# Shaping a nanobody against a DUF4404 family protein

Target, a DUF4404 family protein from a Chloroflexota bacterium: MNKQQLHEKLEQLHAELQQAQTVDAGERELLRSLMKDIQELLDRPGDASAHQYHSLGERLSAALLRFELSHPALTASIAQAIDGLNRIGI

Starting binder, a nanobody (VHH) of 118 residues: QVQLQESGGGLVQAGGSLRLSCAASGTISGIVIMGWYRQAPGKERELVAGITKSGTIQYADSVKSRFTISRDNAKNTVYLQMNSLKPEDTAVYYCAALVLYGGLKKYWGQGTQVTVSS

Backbone model:
């Protein structure tokens, strides 16, 4: 697993997050901040810091917990992104 | 292959407190999140509180400041301290473990009833 494969998973997740329908302000805010973090990583040509990857991992874990029941399709993509982060040593 | 054992539910007056415990056993190395969900009669199950492997915590807005989740890593146990309980907190509370082994698997406890009388 390398950073290119992680970025491909993050691109897929970002697209799925854009289509998610939310049920409350807390979910909406979490989606917005998650999409922002993903977009910032995708805008950088492979030089994202360890802090950015760590921060994304924590936010993905929180999103996985929050959306487990309400957005089951998102949880699969979120889990794949977490797995990608774990494989590159974050 | 994760087993969850809950304890601590019961009947309490409004304003009172309860402490829930959930011990995880089995193949626990893949757990990425442990947490508590609840389901009131006629409602969907909802997140109450969760804690990640690294210790990051999330609460539902409705319980923030009143409930505290904590984890004892040596015992693989999470706790939910519930203070200032309200009748609206009445529900079955479920412990959950989210496990990542190539795919996401969820494990649930049996649930423990919390009833808050007015």
């Amino acid at each position: 697993m390398n950073k290119q494969q992680l970025h491909e998973k993050l691109e897929q997740l970002h697209a799925e997050l854009q289509q998610a329908q939310t049920v409350d302000a807390g979910e909406r805010e979490l989606l917005r901040s998650l999409m922002k973090d993903i977009q910032e990583l995708l805008d950088r040509p492979g030089d994202a810091s360890a802090h950015q990857y760590h921060s994304l991992g924590e936010r993905l874990s929180a999103a996985l917990l929050r959306f487990e029941l309400s957005h089951p399709a998102l949880t699969a993509s979120i889990a794949q992104a977490i797995d990608g982060l774990n494989r590159i040593g974050i | 292959q994760v087993q969850l054992q809950e304890s601590g539910g019961g009947l309490v007056q409004a304003g009172g407190s309860l402490r829930l415990s959930c011990a995880a056993s089995g193949t626990i190395s893949g757990i990425v999140i442990m947490g508590w969900y609840r389901q009131a009669p006629g409602k969907e199950r909802e997140l109450v509180a969760g804690i990640t492997k690294s210790g990051t915590i999330q609460y539902a807005d409705s319980v923030k400041s009143r409930f505290t989740i904590s984890r004892d890593n040596a015992k693989n146990t999470v706790y939910l301290q519930m203070n200032s309980l309200k009748p609206e907190d009445t529900a079955v509370y479920y412990c959950a473990a989210l496990v990542l082994y190539g795919g996401l698997k969820k494990y649930w406890g049996q649930g423990t009833q919390v009833t808050v009388s007015s």

The site is helical. Nonpolar target residues, including L64, L65, L69, A79 and I82, lie among polar and charged ones such as E58, S61, R66, E68, D83 and R87.

All structures and effects here come from comparing computed models of the interface, and none is measured. Each round alters the best design so far, called the reference. Numbering is sequential along each chain and follows no antibody scheme. Below, residues belong to the binder unless marked as the target's.

## CDR2 and the CDR3 glycines

Round 1. In which direction does K53G+Q58E push predicted binding?

Result: Upward. The starting design has no reliable placement on the target, whereas this variant finds one. In CDR2, binder E58 rests against target L65 and L69, while G53 makes no lasting contact. Removing the lysine may help the loop settle, but the two effects cannot be separated. Both changes are kept.

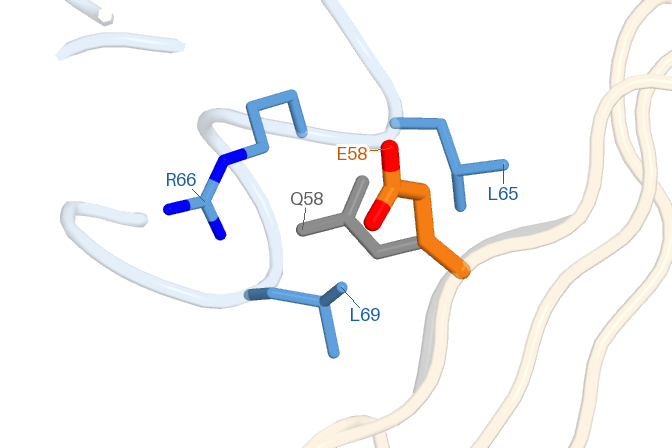
Q58E near target L65, R66 and L69, with the old binder laid onto the new pose, the old side chain gray, the new one orange and target residues blue. Here and below, any dashes link polar atoms that lie close in one sampled model; the description keeps to bonds found in a majority of the models.

Round 2. Will the target be bound less tightly after G102R?

Result: No, about equally tightly, by prediction. G102 in CDR3 only grazes target D83 and R87. Arginine could in principle pair with the aspartate, but it finds no steady partner. The reference stands.

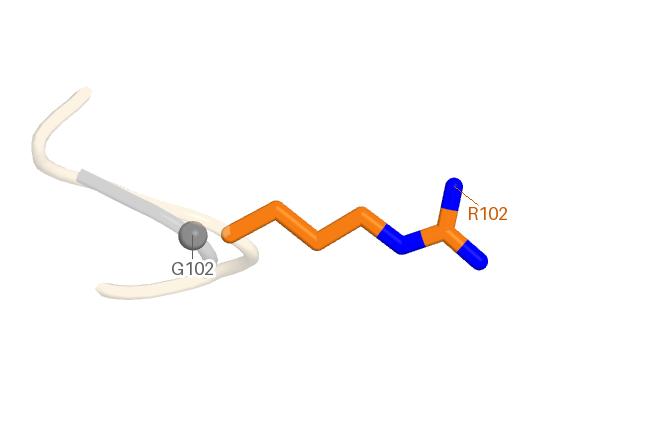
G102R, with the old binder laid onto the new pose and no target residue near enough to draw.

Round 3. Is modelled binding gained or reduced with G103N?

Result: Neither; it is essentially unchanged. Asparagine loses the glycine's faint touch on target D83, and the pose shifts. Y37 meets target L69, L47 moves from target E68 and L69 to target L65, and T52 leaves that leucine. These exchanges seem to cancel, and G103 stays.

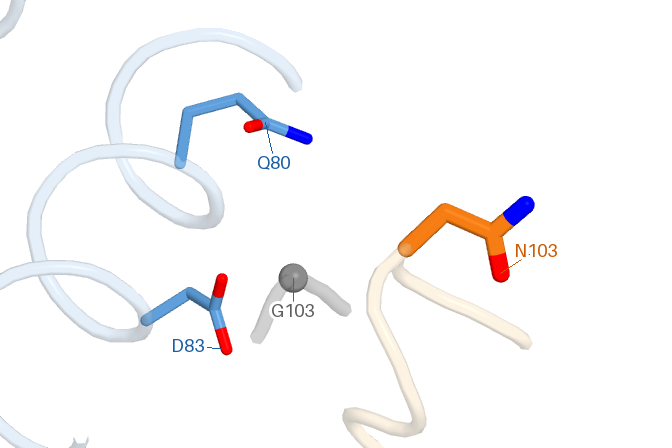
G103N with target Q80 and D83.

## CDR1 and its neighbours

Round 4. Does predicted binding rise after I33H+T52N?

Result: No, it falls steeply. In the reference, I33 of CDR1 lies against target L64 and L65, and T52 of CDR2 against target S61 and L65. The variant has no dependable pose. More polar side chains probably suit these leucines poorly, though either change could be responsible. Neither is kept.

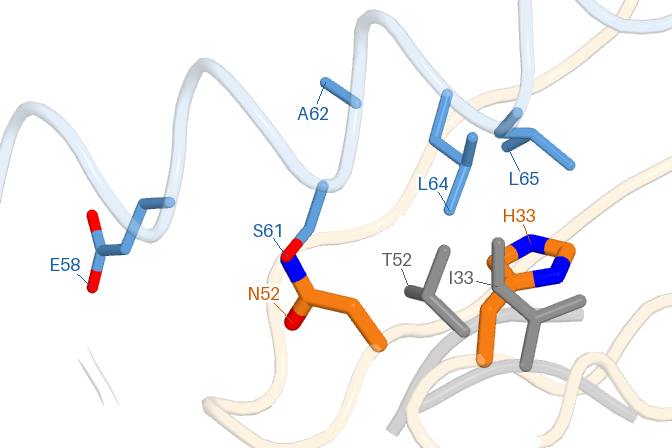
I33H+T52N with target E58, S61, A62, L64 and L65.

Round 5. Would I31N make the binder hold the target any differently from the reference?

Result: Yes, more strongly in the model. I31 has no stable contact, while N31 just reaches target S61. The pose shifts too: I33 trades target L64 for target S61, and framework Y37 leaves target E68 to hydrogen-bond with the backbone of target L65 and lean on target L69. The benefit may owe as much to this reseating as to placing an amide near a serine. I31N is carried forward.

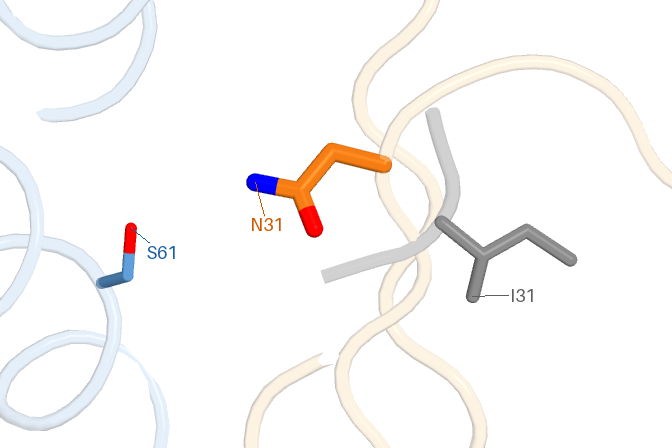
I31N beside target S61.

## Around target E68, R66 and A79

Round 6. Is K106H deleterious to predicted binding?

Result: No, it is about neutral. K106 in CDR3 forms a salt bridge with target E68. Histidine stays against that glutamate and hydrogen-bonds to it instead, and Y37 gains contact with it too. These interactions may offset the lost charge pair. The reference keeps K106.

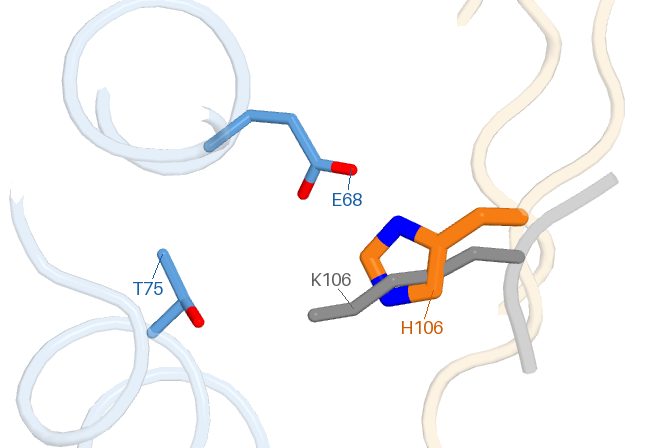
K106H with target E68 and T75.

Round 7. In which direction does E58W+L100T push computed binding?

Result: Upward. Binder position 58 gives up a salt bridge with target R66 and lays tryptophan against it, a common partnership between an aromatic ring and arginine. In CDR3, the smaller T100 retains target A79 and I82 but loses target L64. Elsewhere, N31 now hydrogen-bonds to target S61, Y37 presses on target L65, and T52 meets target A62. Neither change can be credited alone, and both enter the reference.

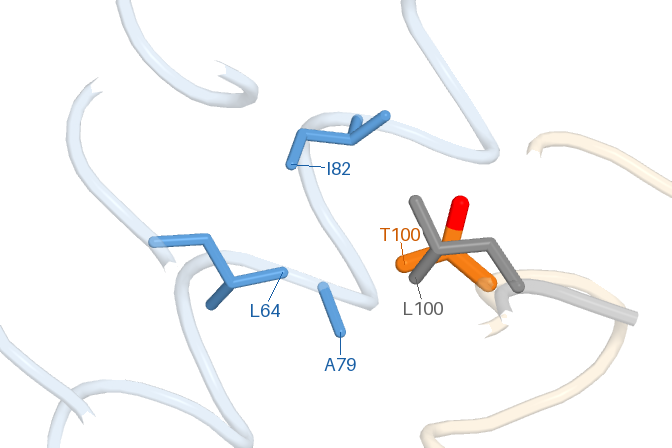
L100T with target L64, A79 and I82.

## Around target S61, L64, L65 and R66

Round 8. Will the target be bound less tightly after I33V+L98G?

Result: Yes, far less tightly, by prediction. I33 covers target S61 and L65, and L98 in CDR3 covers target L64 and L65. With both shortened, the binder has no convincing placement, probably because too little nonpolar surface meets the leucines. The pair is discarded.

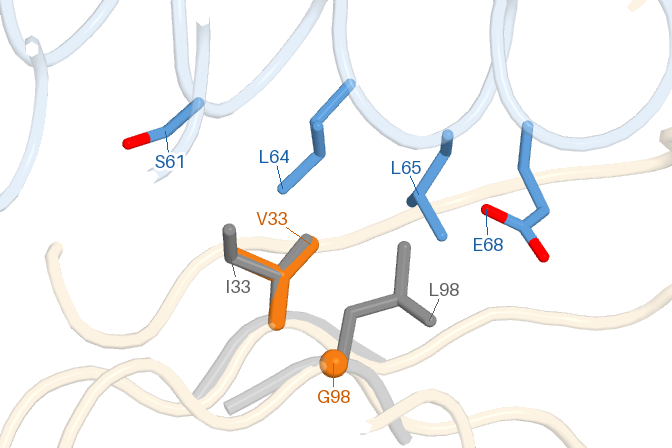
I33V+L98G laid onto the earlier design's pose, with target S61, L64, L65 and E68.

Round 9. Is predicted binding gained or reduced with N31P?

Result: Neither; it stays about level. Proline cannot reproduce the hydrogen bond to target S61 and only brushes target N86. That bond therefore appears dispensable, unless a stiffer CDR1 compensates. N31 remains.

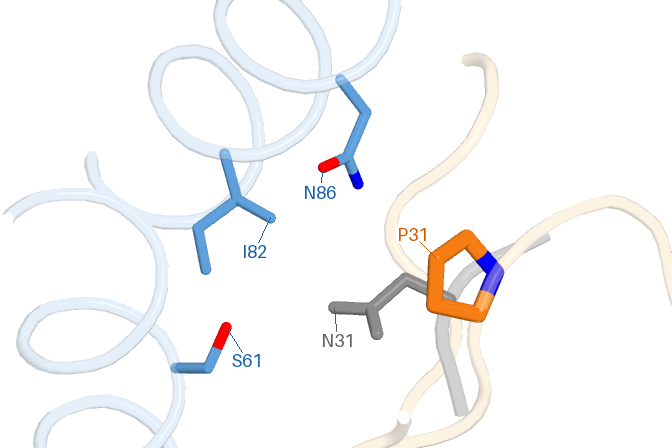
N31P with target S61, I82 and N86.

Round 10. Would I33F+L98A leave the binder binding any differently from the reference?

Result: Yes, it is expected to bind much more weakly. The two residues that share target L65 now change in opposite directions, one larger and one smaller, and no trustworthy pose emerges. Shape seems to matter as well as nonpolar character. The reference keeps I33 and L98.

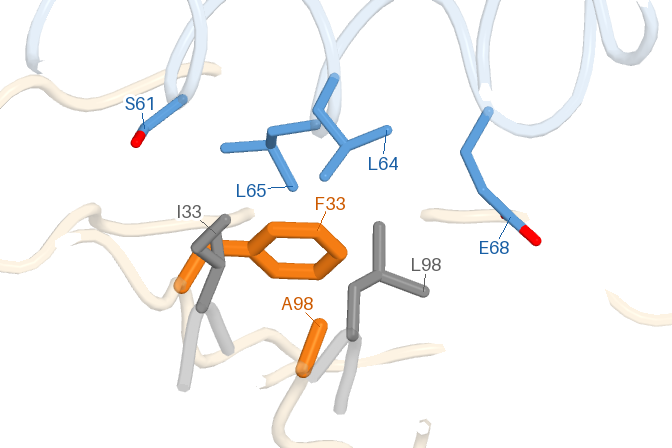
I33F+L98A with target S61, L64, L65 and E68.

Round 11. Is W58K deleterious to modelled binding?

Result: Yes, severely. Lysine still lies against target R66, but puts one positive charge beside another. Y37, L47 and T52 lose their packing on target L65, R66 and A62 respectively, although L98 gains target E68. Repulsion is a likely cause, consistent with both glutamate and tryptophan being accommodated here. W58 stays.

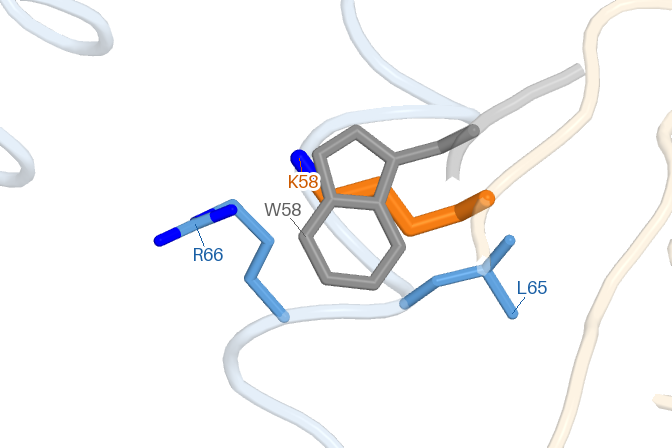
W58K with target L65 and R66.

## CDR3 and the surrounding loops

Round 12. Is G103S harmful to predicted binding?

Result: No, it is roughly neutral. G103 now skims target A79, while serine makes no lasting contact and neighbouring L104 picks up target L64. As with asparagine, a small polar side chain seems tolerated without adding anything. G103 is retained.

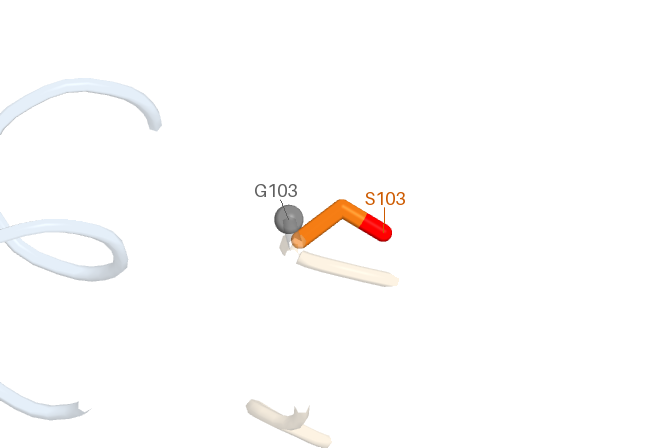
G103S, with no target residue close enough to show.

Round 13. In which direction does I51F+T100E push predicted binding?

Result: Sharply downward. I51 in CDR2 hardly reaches target L65, while T100 sits on target A79 and I82. The variant cannot be placed with confidence. Glutamate would bring a charge to a nonpolar patch near target D83, and phenylalanine might distort CDR2, but their shares are unknown. Both are dropped.

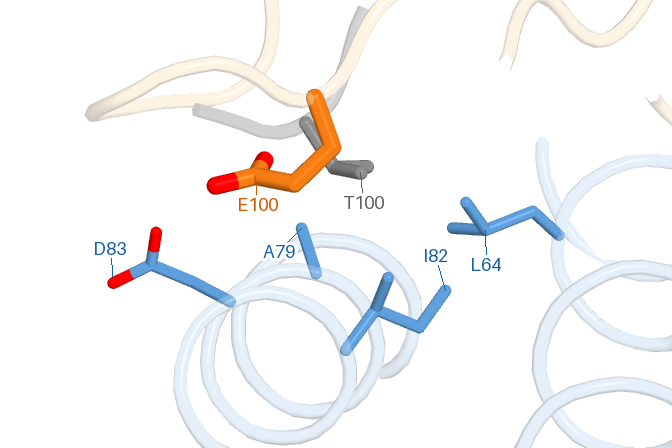
T100E with target L64, A79, I82 and D83.

Round 14. Will the target be bound less tightly after N31Y+L104M?

Result: Yes, far less tightly in the model. The hydrogen bond from position 31 moves from target S61 to target E58. M104 keeps target A79 but exchanges target T75 for target L64. Meanwhile, Y37 loses its packing on target L65, and T100 leaves target A79. Either longer side chain may disturb the fit. The reference is unchanged.

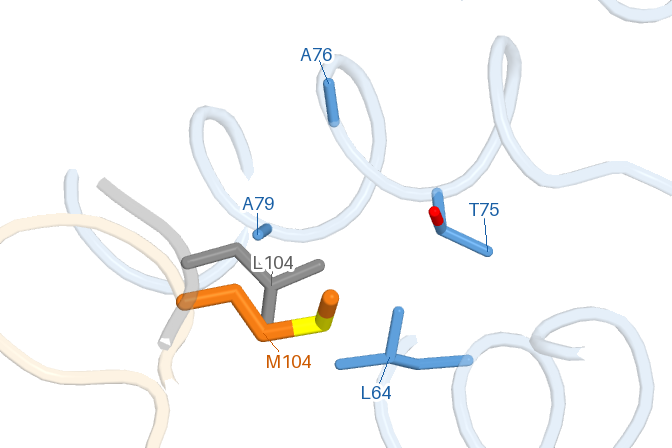
L104M with target L64, T75, A76 and A79.

Round 15. Is computed binding gained or reduced with T100F?

Result: Greatly reduced. Replacing the threonine that rests on target A79 and I82 is enough to leave the binder without a reliable pose. Leucine and threonine have both fitted here, so the large, rigid ring is probably too bulky. T100 stays.

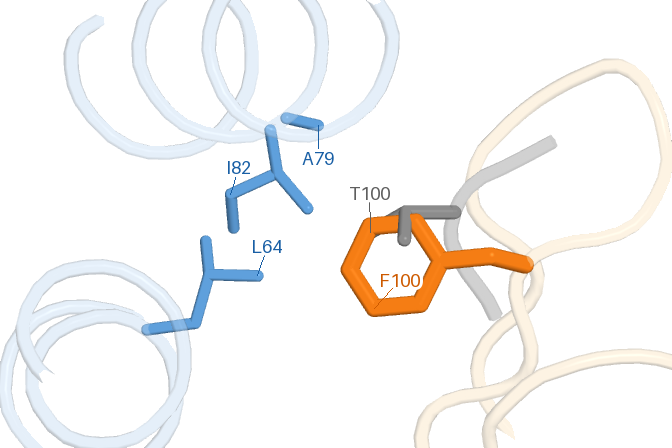
T100F with target L64, A79 and I82.

Round 16. Would L98I+G102R make the binder hold the target any differently from the reference?

Result: Yes, much more weakly, by prediction. I98 still meets target L64 and L65, and R102 grazes target D83 as glycine does, so the contacts do not explain the loss. G102R is neutral on an earlier reference, which casts suspicion on isoleucine's different branching without proving it responsible. Neither change is kept.

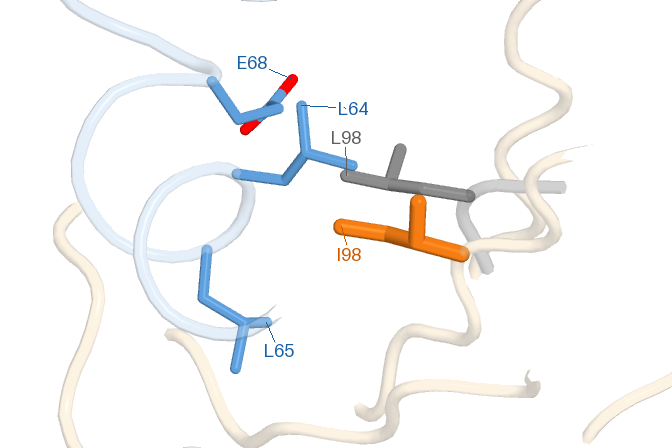
L98I with target L64, L65 and E68.

Round 17. Does modelled binding rise after Y101D?

Result: Yes, it rises. Y101 lightly touches target D83 and R87, and aspartate keeps only the first of these contacts. Over in CDR2, T52 gains packing on target E58. An acid near another acid offers no obvious advantage, so the effect may be indirect, perhaps through loop shape. Y101D joins the reference.

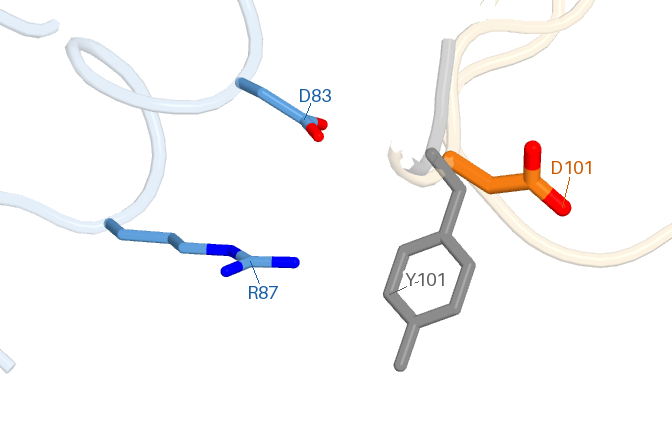
Y101D with target D83 and R87.

Round 18. Is K106R deleterious to predicted binding?

Result: No; it is advantageous. Arginine preserves the packing and salt bridge with target E68 and adds a hydrogen bond to the backbone of target P72. Its broad guanidinium group apparently serves both partners, which neither lysine nor histidine does. T56, L104 and W108 also gain contact with target A62, A76 and L69 respectively. K106R is kept.

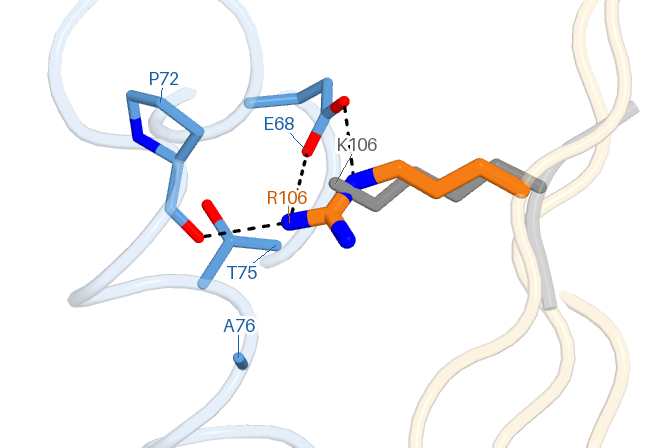
K106R with target E68, P72, T75 and A76.

## The whole interface

The best design carries I31N+K53G+Q58W+L100T+Y101D+K106R. Its interface is confidently modelled, and it is predicted to bind far better than the start.

Final sequence: QVQLQESGGGLVQAGGSLRLSCAASGTISGNVIMGWYRQAPGKERELVAGITGSGTIWYADSVKSRFTISRDNAKNTVYLQMNSLKPEDTAVYYCAALVTDGGLKRYWGQGTQVTVSS

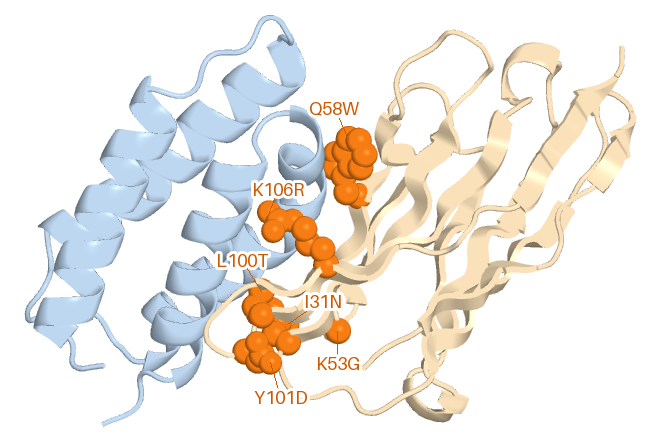
The final complex, with the target pale blue, the binder pale orange and side chains that differ from the start as orange spheres.

The predictions favor a closely fitted nonpolar centre, with I33, L98 and framework Y37, L47 and W108 covering target L64, L65 and L69. Polar groups surround it: T52, S54 and T56 hydrogen-bond to target E58, and R106 links target E68 and P72. Tryptophan at binder position 58 suits target R66, while compact T100 and aliphatic L104 cover target A79. There is more freedom at 31, which accepts asparagine or proline, and at 102 and 103, where the single changes tried matter little.

The models disfavor lysine at 58, an aromatic ring at 100 and possibly a charge there too. They also argue against lengthening 31 and 104 together, and against disturbing I33 or L98: every variant altering either is predicted to bind far worse, though each carries a second change.